Researcher: The target is an antibiotic biosynthesis monooxygenase from Actinomycetes: MQTSMRVRGQLVCRTPEELATVLEALPLHAELTRKEPGCVSFEVSRTEDPYVFDVDEVFVDASAYELHRQRLAASEWGRRTAGVERRYAVEESTHTDG

The starting nanobody, numbered sequentially rather than by an antibody scheme, is: QVQLVETGGGSVQAGDSLTLSCAASERISNVVLYGWYRQVPGKEREPVAALRVSNGRTNYADSVEGRFTISRDNAKNTMYLRMSSLKPEDTAVYYCAAVQRINGDYYISYWGQGTQVTVSS

This is the structural model for those sequences.
Amino acid sequence: MQTSMRVRGQLVCRTPEELATVLEALPLHAELTRKEPGCVSFEVSRTEDPYVFDVDEVFVDASAYELHRQRLAASEWGRRTAGVERRYAVEESTHTDG
Amino acid sequence: QVQLVETGGGSVQAGDSLTLSCAASERISNVVLYGWYRQVPGKEREPVAALRVSNGRTNYADSVEGRFTISRDNAKNTMYLRMSSLKPEDTAVYYCAAVQRINGDYYISYWGQGTQVTVSS
Repeated sequence: MQTSMRVRGQLVCRTPEELATVLEALPLHAELTRKEPGCVSFEVSRTEDPYVFDVDEVFVDASAYELHRQRLAASEWGRRTAGVERRYAVEESTHTDG
Repeated sequence: QVQLVETGGGSVQAGDSLTLSCAASERISNVVLYGWYRQVPGKEREPVAALRVSNGRTNYADSVEGRFTISRDNAKNTMYLRMSSLKPEDTAVYYCAAVQRINGDYYISYWGQGTQVTVSS
């Protein structure tokens, strides 16, 4: 039995400056994340609140997710958006007996 | 139970090519992604290459892009990693895996035992 790692939640901008930063940096961040061979799925979408983004990400396992987090910490995205609030829930998905 | 078996590892010189194979003991249903991973002793396993089943797209770690190619032979339940222009930094144990989607959730269903690749300068 193996598990995937799923991250769901919201990225919440509090100022016009944070929003502008996210909008500018997100396309490259999304491209780099989707190119990670450990990334199964990566979706970030706008909500009815222009300052809030829905996030839904899936990684092959906890190790792949940890490597993703380490890459983020060292990335332009990580540096530029460090102050932006993240309301994330991290979930392990398991395949159980029937 | 389905098992993945990696083969094709060995010792080679920098600049050489090597092809790894990953054979499944039987067909695996509901696979959305096949992947190759590698692990250097003392470090975490890292993703190297992925093949996405729905559209055939492939993705690679930056360190191997342009040098490695993942491919699949559906008739033989076998996935491959063609590695060219090998560098000493590519030395690792290489693993393959399949990710299934079952009832809307994603699971890594299988990992092989690994195959050692050693690249000498």

Modeller: All structures and binding changes here come from computed predictions of each variant's interface, not from measurements.

Researcher: Does L33I, in the binder's CDR1, leave binding unchanged?

Modeller: No, predicted binding goes down. L33 only brushes target C39 and V40, yet with isoleucine the binder has no reliable placement. Branching next to the backbone may fit poorly here.

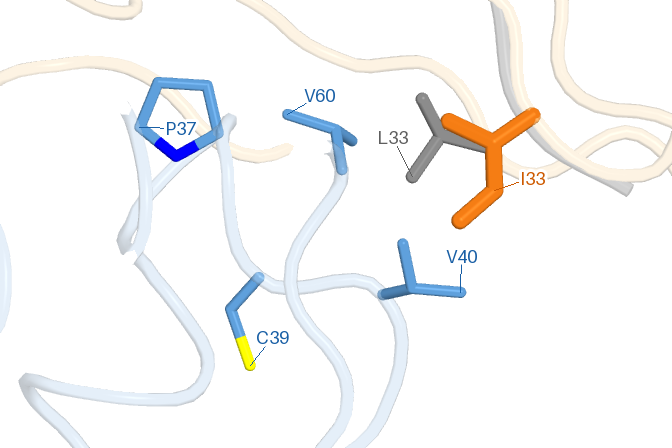
L33I is overlaid on the earlier pose, with the old side chain gray, the new one orange, and target P37, C39, V40 and V60 blue. Each close-up shows one of several predicted models, with close polar atoms joined by dashes; the description keeps to bonds found in a majority of the models.

Researcher: Is Y106I, in CDR3, a neutral change?

Modeller: No, it is predicted to be detrimental. Y106 rests against target V40 and V58, and its backbone hydrogen-bonds to target S4. The isoleucine variant docks uncertainly, perhaps because a smaller, branched side chain cannot cover those valines as a ring does.

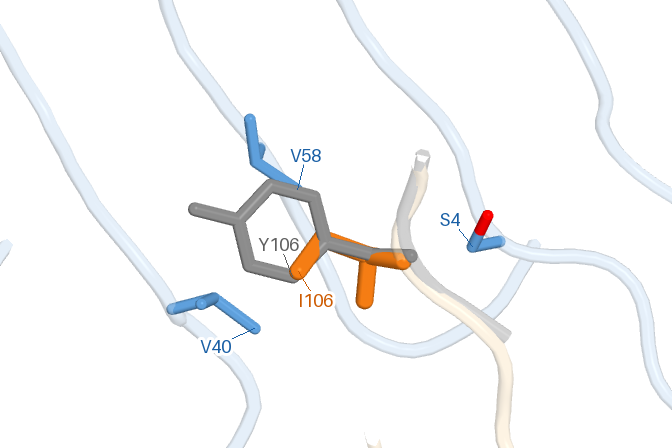
Y106I is shown with target S4, V40 and V58.

Researcher: Estimate whether D105Y, also in CDR3, improves, impairs or maintains binding.

Modeller: It likely impairs binding, by the prediction. D105 grazes target R6, and with tyrosine no convincing complex forms. A bulky, neutral ring may suit the arginine's surroundings less than a compact polar group.

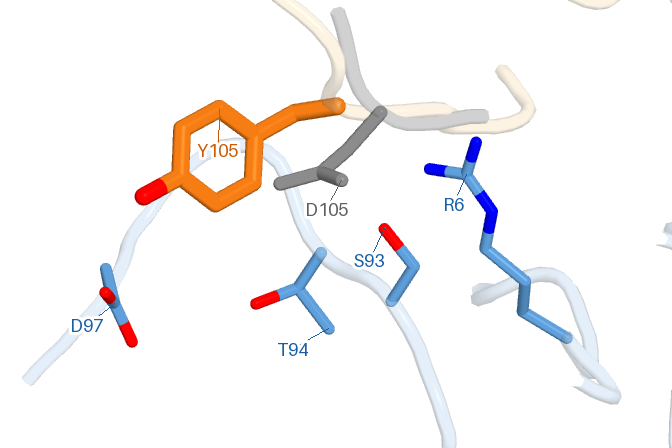
D105Y is shown with target R6, S93, T94 and D97.

Researcher: Does Y106M raise, lower or preserve binding?

Modeller: It lowers predicted binding. Tyrosine's contacts with target S4, V40 and V58 again give way to an uncertain arrangement. Since neither methionine nor isoleucine can stand in, hydrophobicity alone seems insufficient.

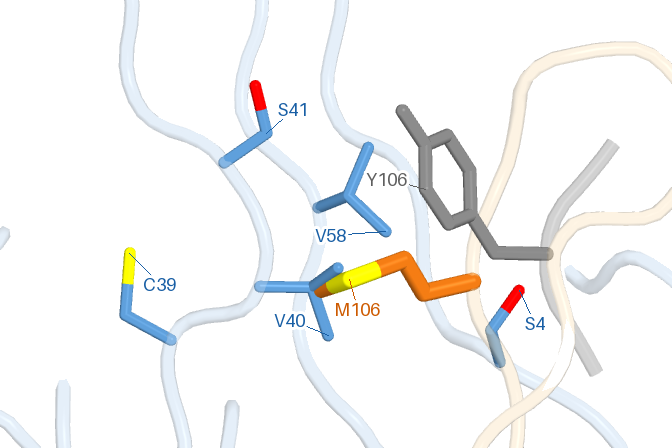
Y106M is overlaid on the earlier pose beside target S4, C39, V40, S41 and V58.

Researcher: Does binding stay the same with R52E, in CDR2?

Modeller: No, it drops in the prediction. R52 hydrogen-bonds to the backbone of target R34, C39 and V40, whereas the glutamate variant cannot be placed reliably. Backbone carbonyls need hydrogen-bond donors, which a carboxylate lacks, and that probably explains the loss.

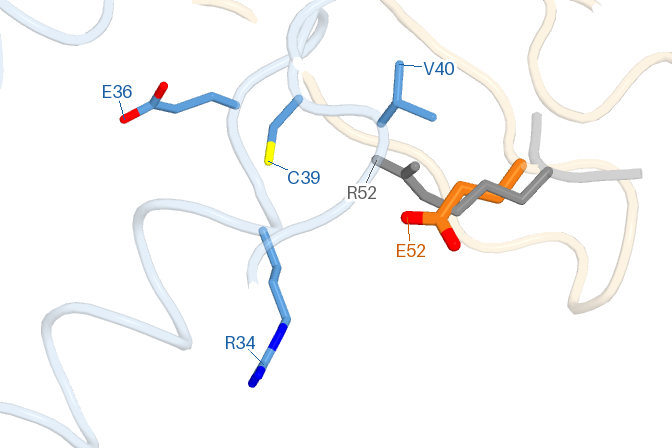
R52E is shown with target R34, E36, C39 and V40.

Researcher: Is the CDR3 mutation Y107T neutral for binding?

Modeller: No, the modelled effect is harmful. Y107 lies against target H95, and threonine leaves the binding mode unresolved. Its short side chain may offer too little packing surface.

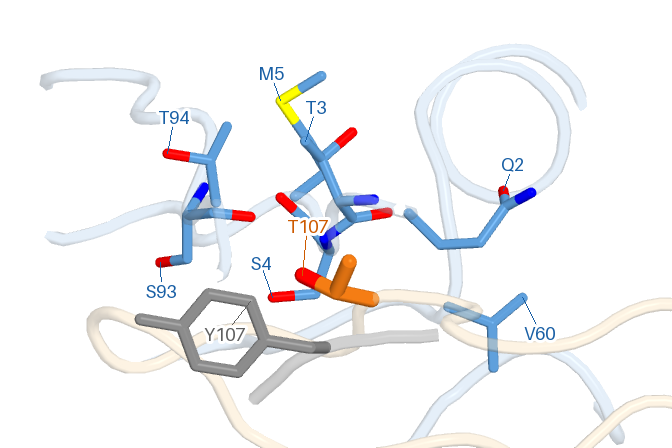
Y107T is overlaid on the earlier pose near target Q2, T3, S4, M5, V60, S93 and T94.

Researcher: Would you expect R52F to improve, impair or maintain binding?

Modeller: It is expected to impair it, so the starting nanobody remains the best design so far. Phenylalanine cannot make arginine's hydrogen bonds to the target backbone, and no dependable pose emerges. Bulk apparently does not replace a donor.

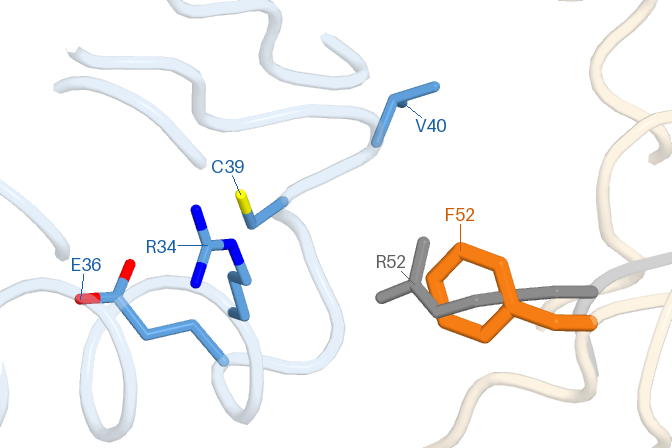
R52F is shown with target R34, E36, C39 and V40.

Researcher: Indicate whether R52K raises, lowers or preserves binding.

Modeller: It raises predicted binding, and this becomes the best design so far. Lysine keeps the hydrogen bonds to the backbone of target R34 and C39, though not V40. Taken with glutamate and phenylalanine, this suggests the site favors a positively charged donor. The contacts don't explain why lysine beats arginine.

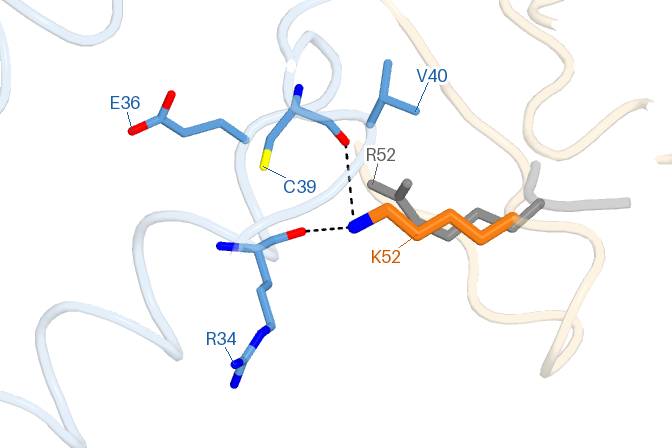
R52K is shown with target R34, E36, C39 and V40.

Researcher: With K52 carried forward, does V32P in CDR1 leave binding unchanged?

Modeller: No, computed binding falls sharply. V32 makes only glancing contact with target V40, but the proline variant has no trustworthy pose. Proline restricts the backbone and removes its amide hydrogen, so it may distort the loop.

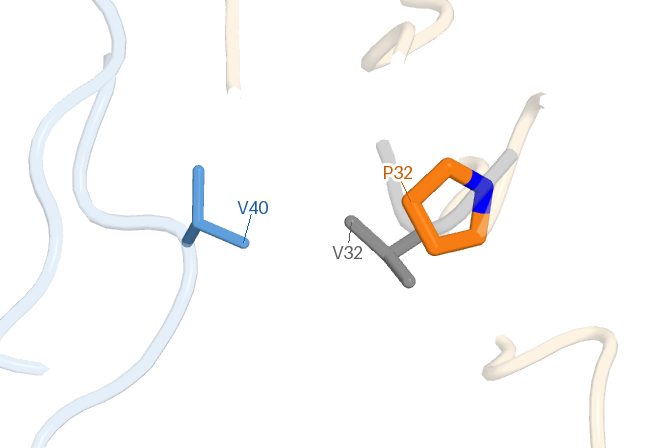
V32P is shown with target V40.

Researcher: Is Y110E, in CDR3, neutral as far as binding goes?

Modeller: No, it is predicted to be beneficial, and joins R52K in the best design so far. Y110 has no consistent target contact, while E110 just reaches target M1. More changes nearby: binder Y106 and I108 gain backbone-to-backbone hydrogen bonds with target S4 and Q2 respectively, and binder Y107 settles against M1. A salt bridge that binder D105 makes with target R6 in the R52K design is lost. The benefit may come from CDR3 pairing more closely with the target's N-terminal stretch.

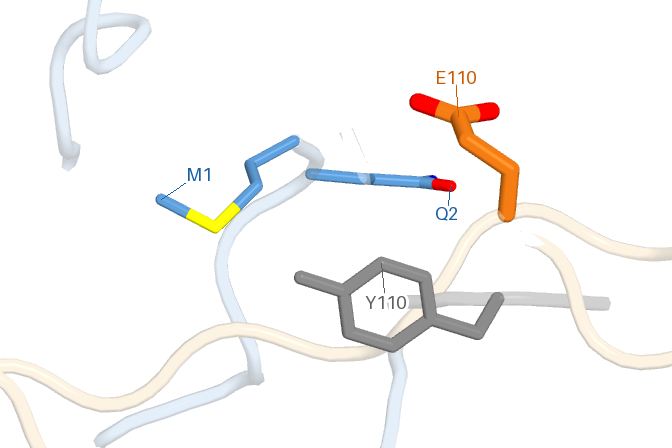
Y110E is shown with target M1 and Q2, with the earlier binder overlaid on the new pose.

Researcher: Estimate whether D105N improves, impairs or maintains binding.

Modeller: Predicted binding is about the same, so D105 stays. Both aspartate and asparagine merely skim target R6, suggesting that the charge contributes little in this design.

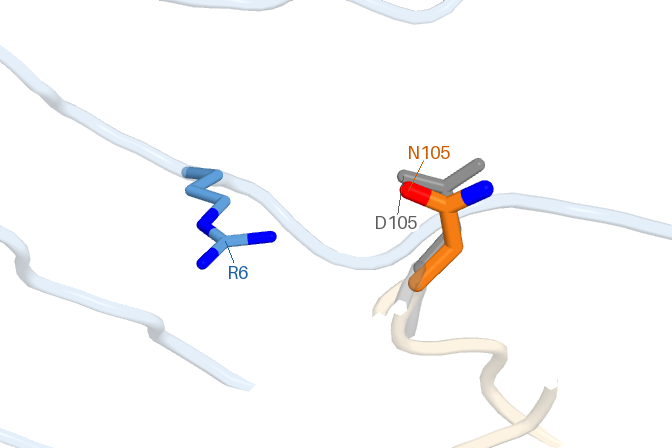
D105N is shown with target R6.

Researcher: Does A50V, in CDR2, raise, lower or preserve binding?

Modeller: It lowers modelled binding greatly. A50 sits against target P37, and with valine the complex is no longer credibly placed. There is probably room for a methyl group here and little more.

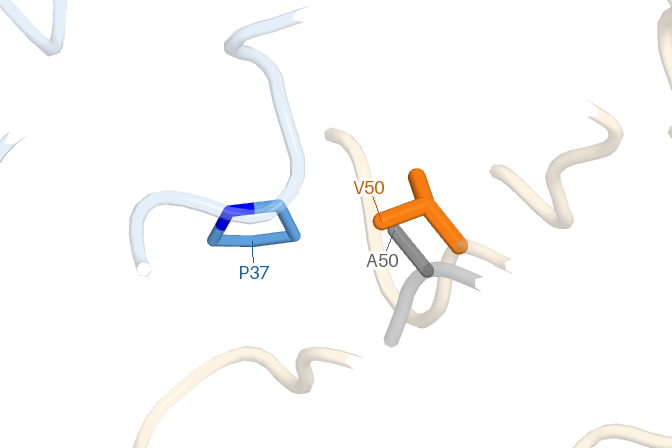
A50V is shown with target P37.

Researcher: Does V53T, also in CDR2, leave binding unchanged?

Modeller: Yes, it is essentially unchanged in the prediction, and V53 is retained. Neither residue keeps a steady contact with the target, which may be why a polar side chain of similar shape matters little.

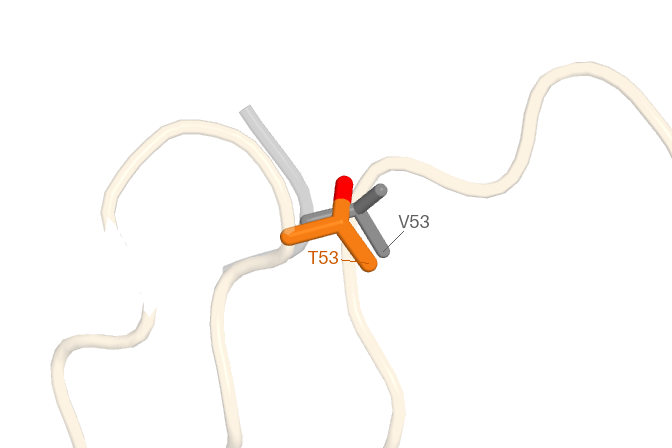
V53T is shown with no target residue near enough to draw.

Researcher: Is Y107V a neutral change?

Modeller: No, it is computed to be detrimental. In the best design so far, Y107 lies against target M1 and T3. Valine contacts target H95 instead, and the backbone pairing of binder Y106 and I108 with target S4 and Q2 disappears. As with threonine, a short branched residue seems a poor substitute for the ring, which may help hold the target's N-terminus alongside CDR3.

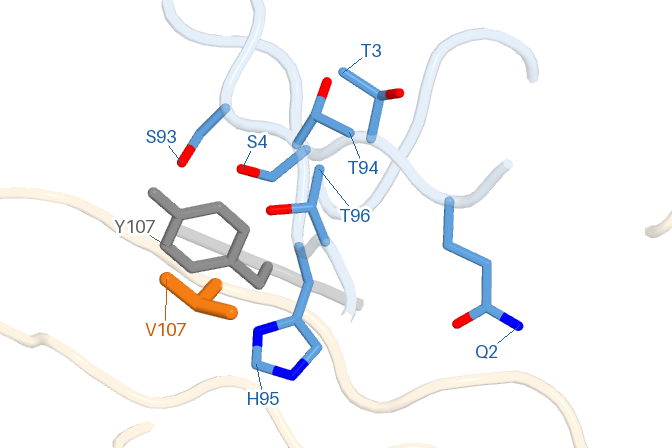
Y107V is shown with target Q2, T3, S4 and S93 through T96.

Researcher: Would I108T, in CDR3, improve, impair or maintain binding?

Modeller: It is expected to improve it, making this the best design so far. I108 pairs its backbone with target Q2 and packs against Q2 and V60. Threonine keeps that pairing, hydrogen-bonds to target S4 through both backbone and side chain, and bonds to the backbone of V60. Its hydroxyl appears to satisfy polar groups that isoleucine cannot. Elsewhere, binder P47 gains packing against target A64, binder D105 regains its salt bridge with target R6, and binder Y106 adds a backbone hydrogen bond to S4.

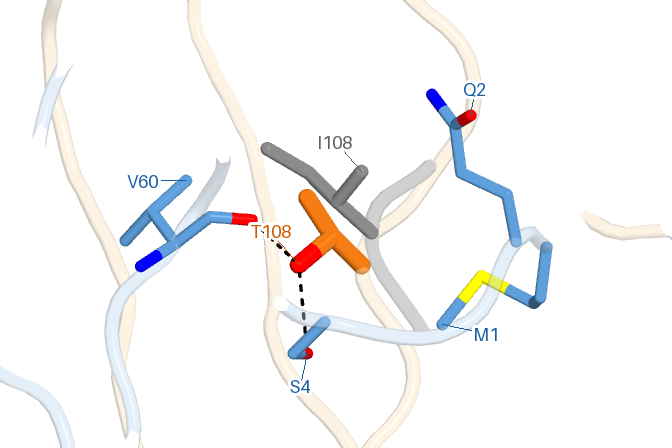
I108T is shown with target M1, Q2, S4 and V60.

Researcher: Indicate whether D105E raises, lowers or preserves binding.

Modeller: It roughly preserves predicted binding, so D105 is kept. Either acid forms the salt bridge with target R6, and the extra length brings no evident advantage.

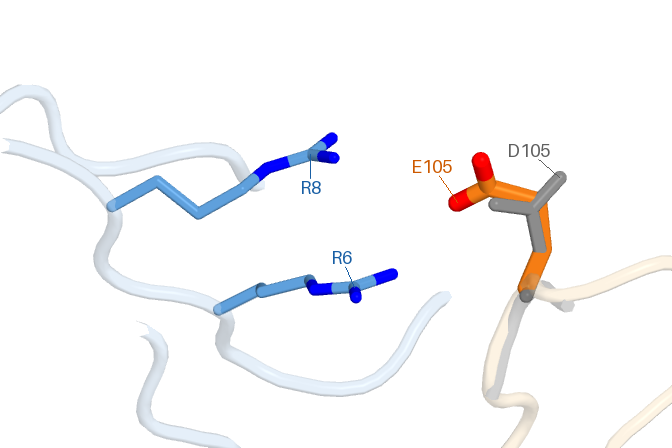
D105E is shown with target R6 and R8.

Researcher: Which design is best overall?

Modeller: The one carrying R52K, I108T and Y110E. It is predicted to bind far better than the start, with a confidently modelled interface: QVQLVETGGGSVQAGDSLTLSCAASERISNVVLYGWYRQVPGKEREPVAALKVSNGRTNYADSVEGRFTISRDNAKNTMYLRMSSLKPEDTAVYYCAAVQRINGDYYTSEWGQGTQVTVSS

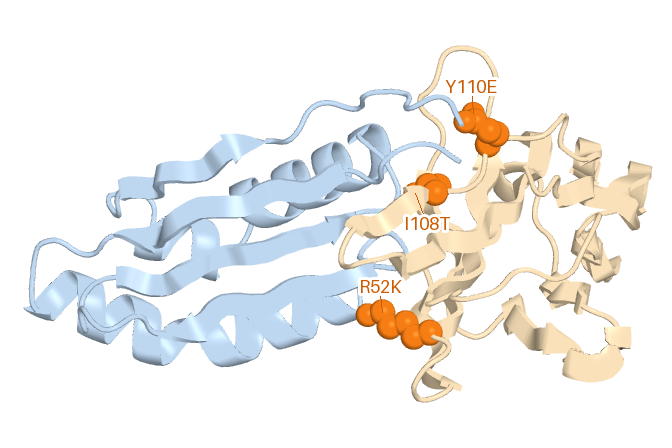
The whole final complex is shown with the target pale blue, the binder pale orange, and the side chains changed by R52K, I108T and Y110E as orange spheres.

Researcher: What does this target want from a binder?

Modeller: Along the target's stretch from R34 to V40, the predictions favor a positively charged donor at binder position 52, with lysine ahead of arginine, and a small alanine at 50 against target P37. Binder L33, V99 and the aromatic Y106 cover target V40, with Y106 also reaching V58. The framework contributes too, though it is not varied: binder P47 meets target P37, G38, A64 and L67, while binder Y37 and W111 meet target V60.

At the target's N-terminus, they favor a CDR3 that pairs backbones with Q2 and S4. That goes with tyrosines at binder positions 106 and 107, threonine's hydroxyl at 108, and glutamate at 110 beside target M1. Binder position 105, facing target R6, accepts either acid, and asparagine is tolerated in a design lacking the salt bridge.

The predictions argue against an acid or phenylalanine at binder position 52, extra bulk at 50, tyrosine at 105, and giving up the rings at 106 or 107. They also disfavor proline at 32 and isoleucine at 33, so light contact with the target does not make a position free to change.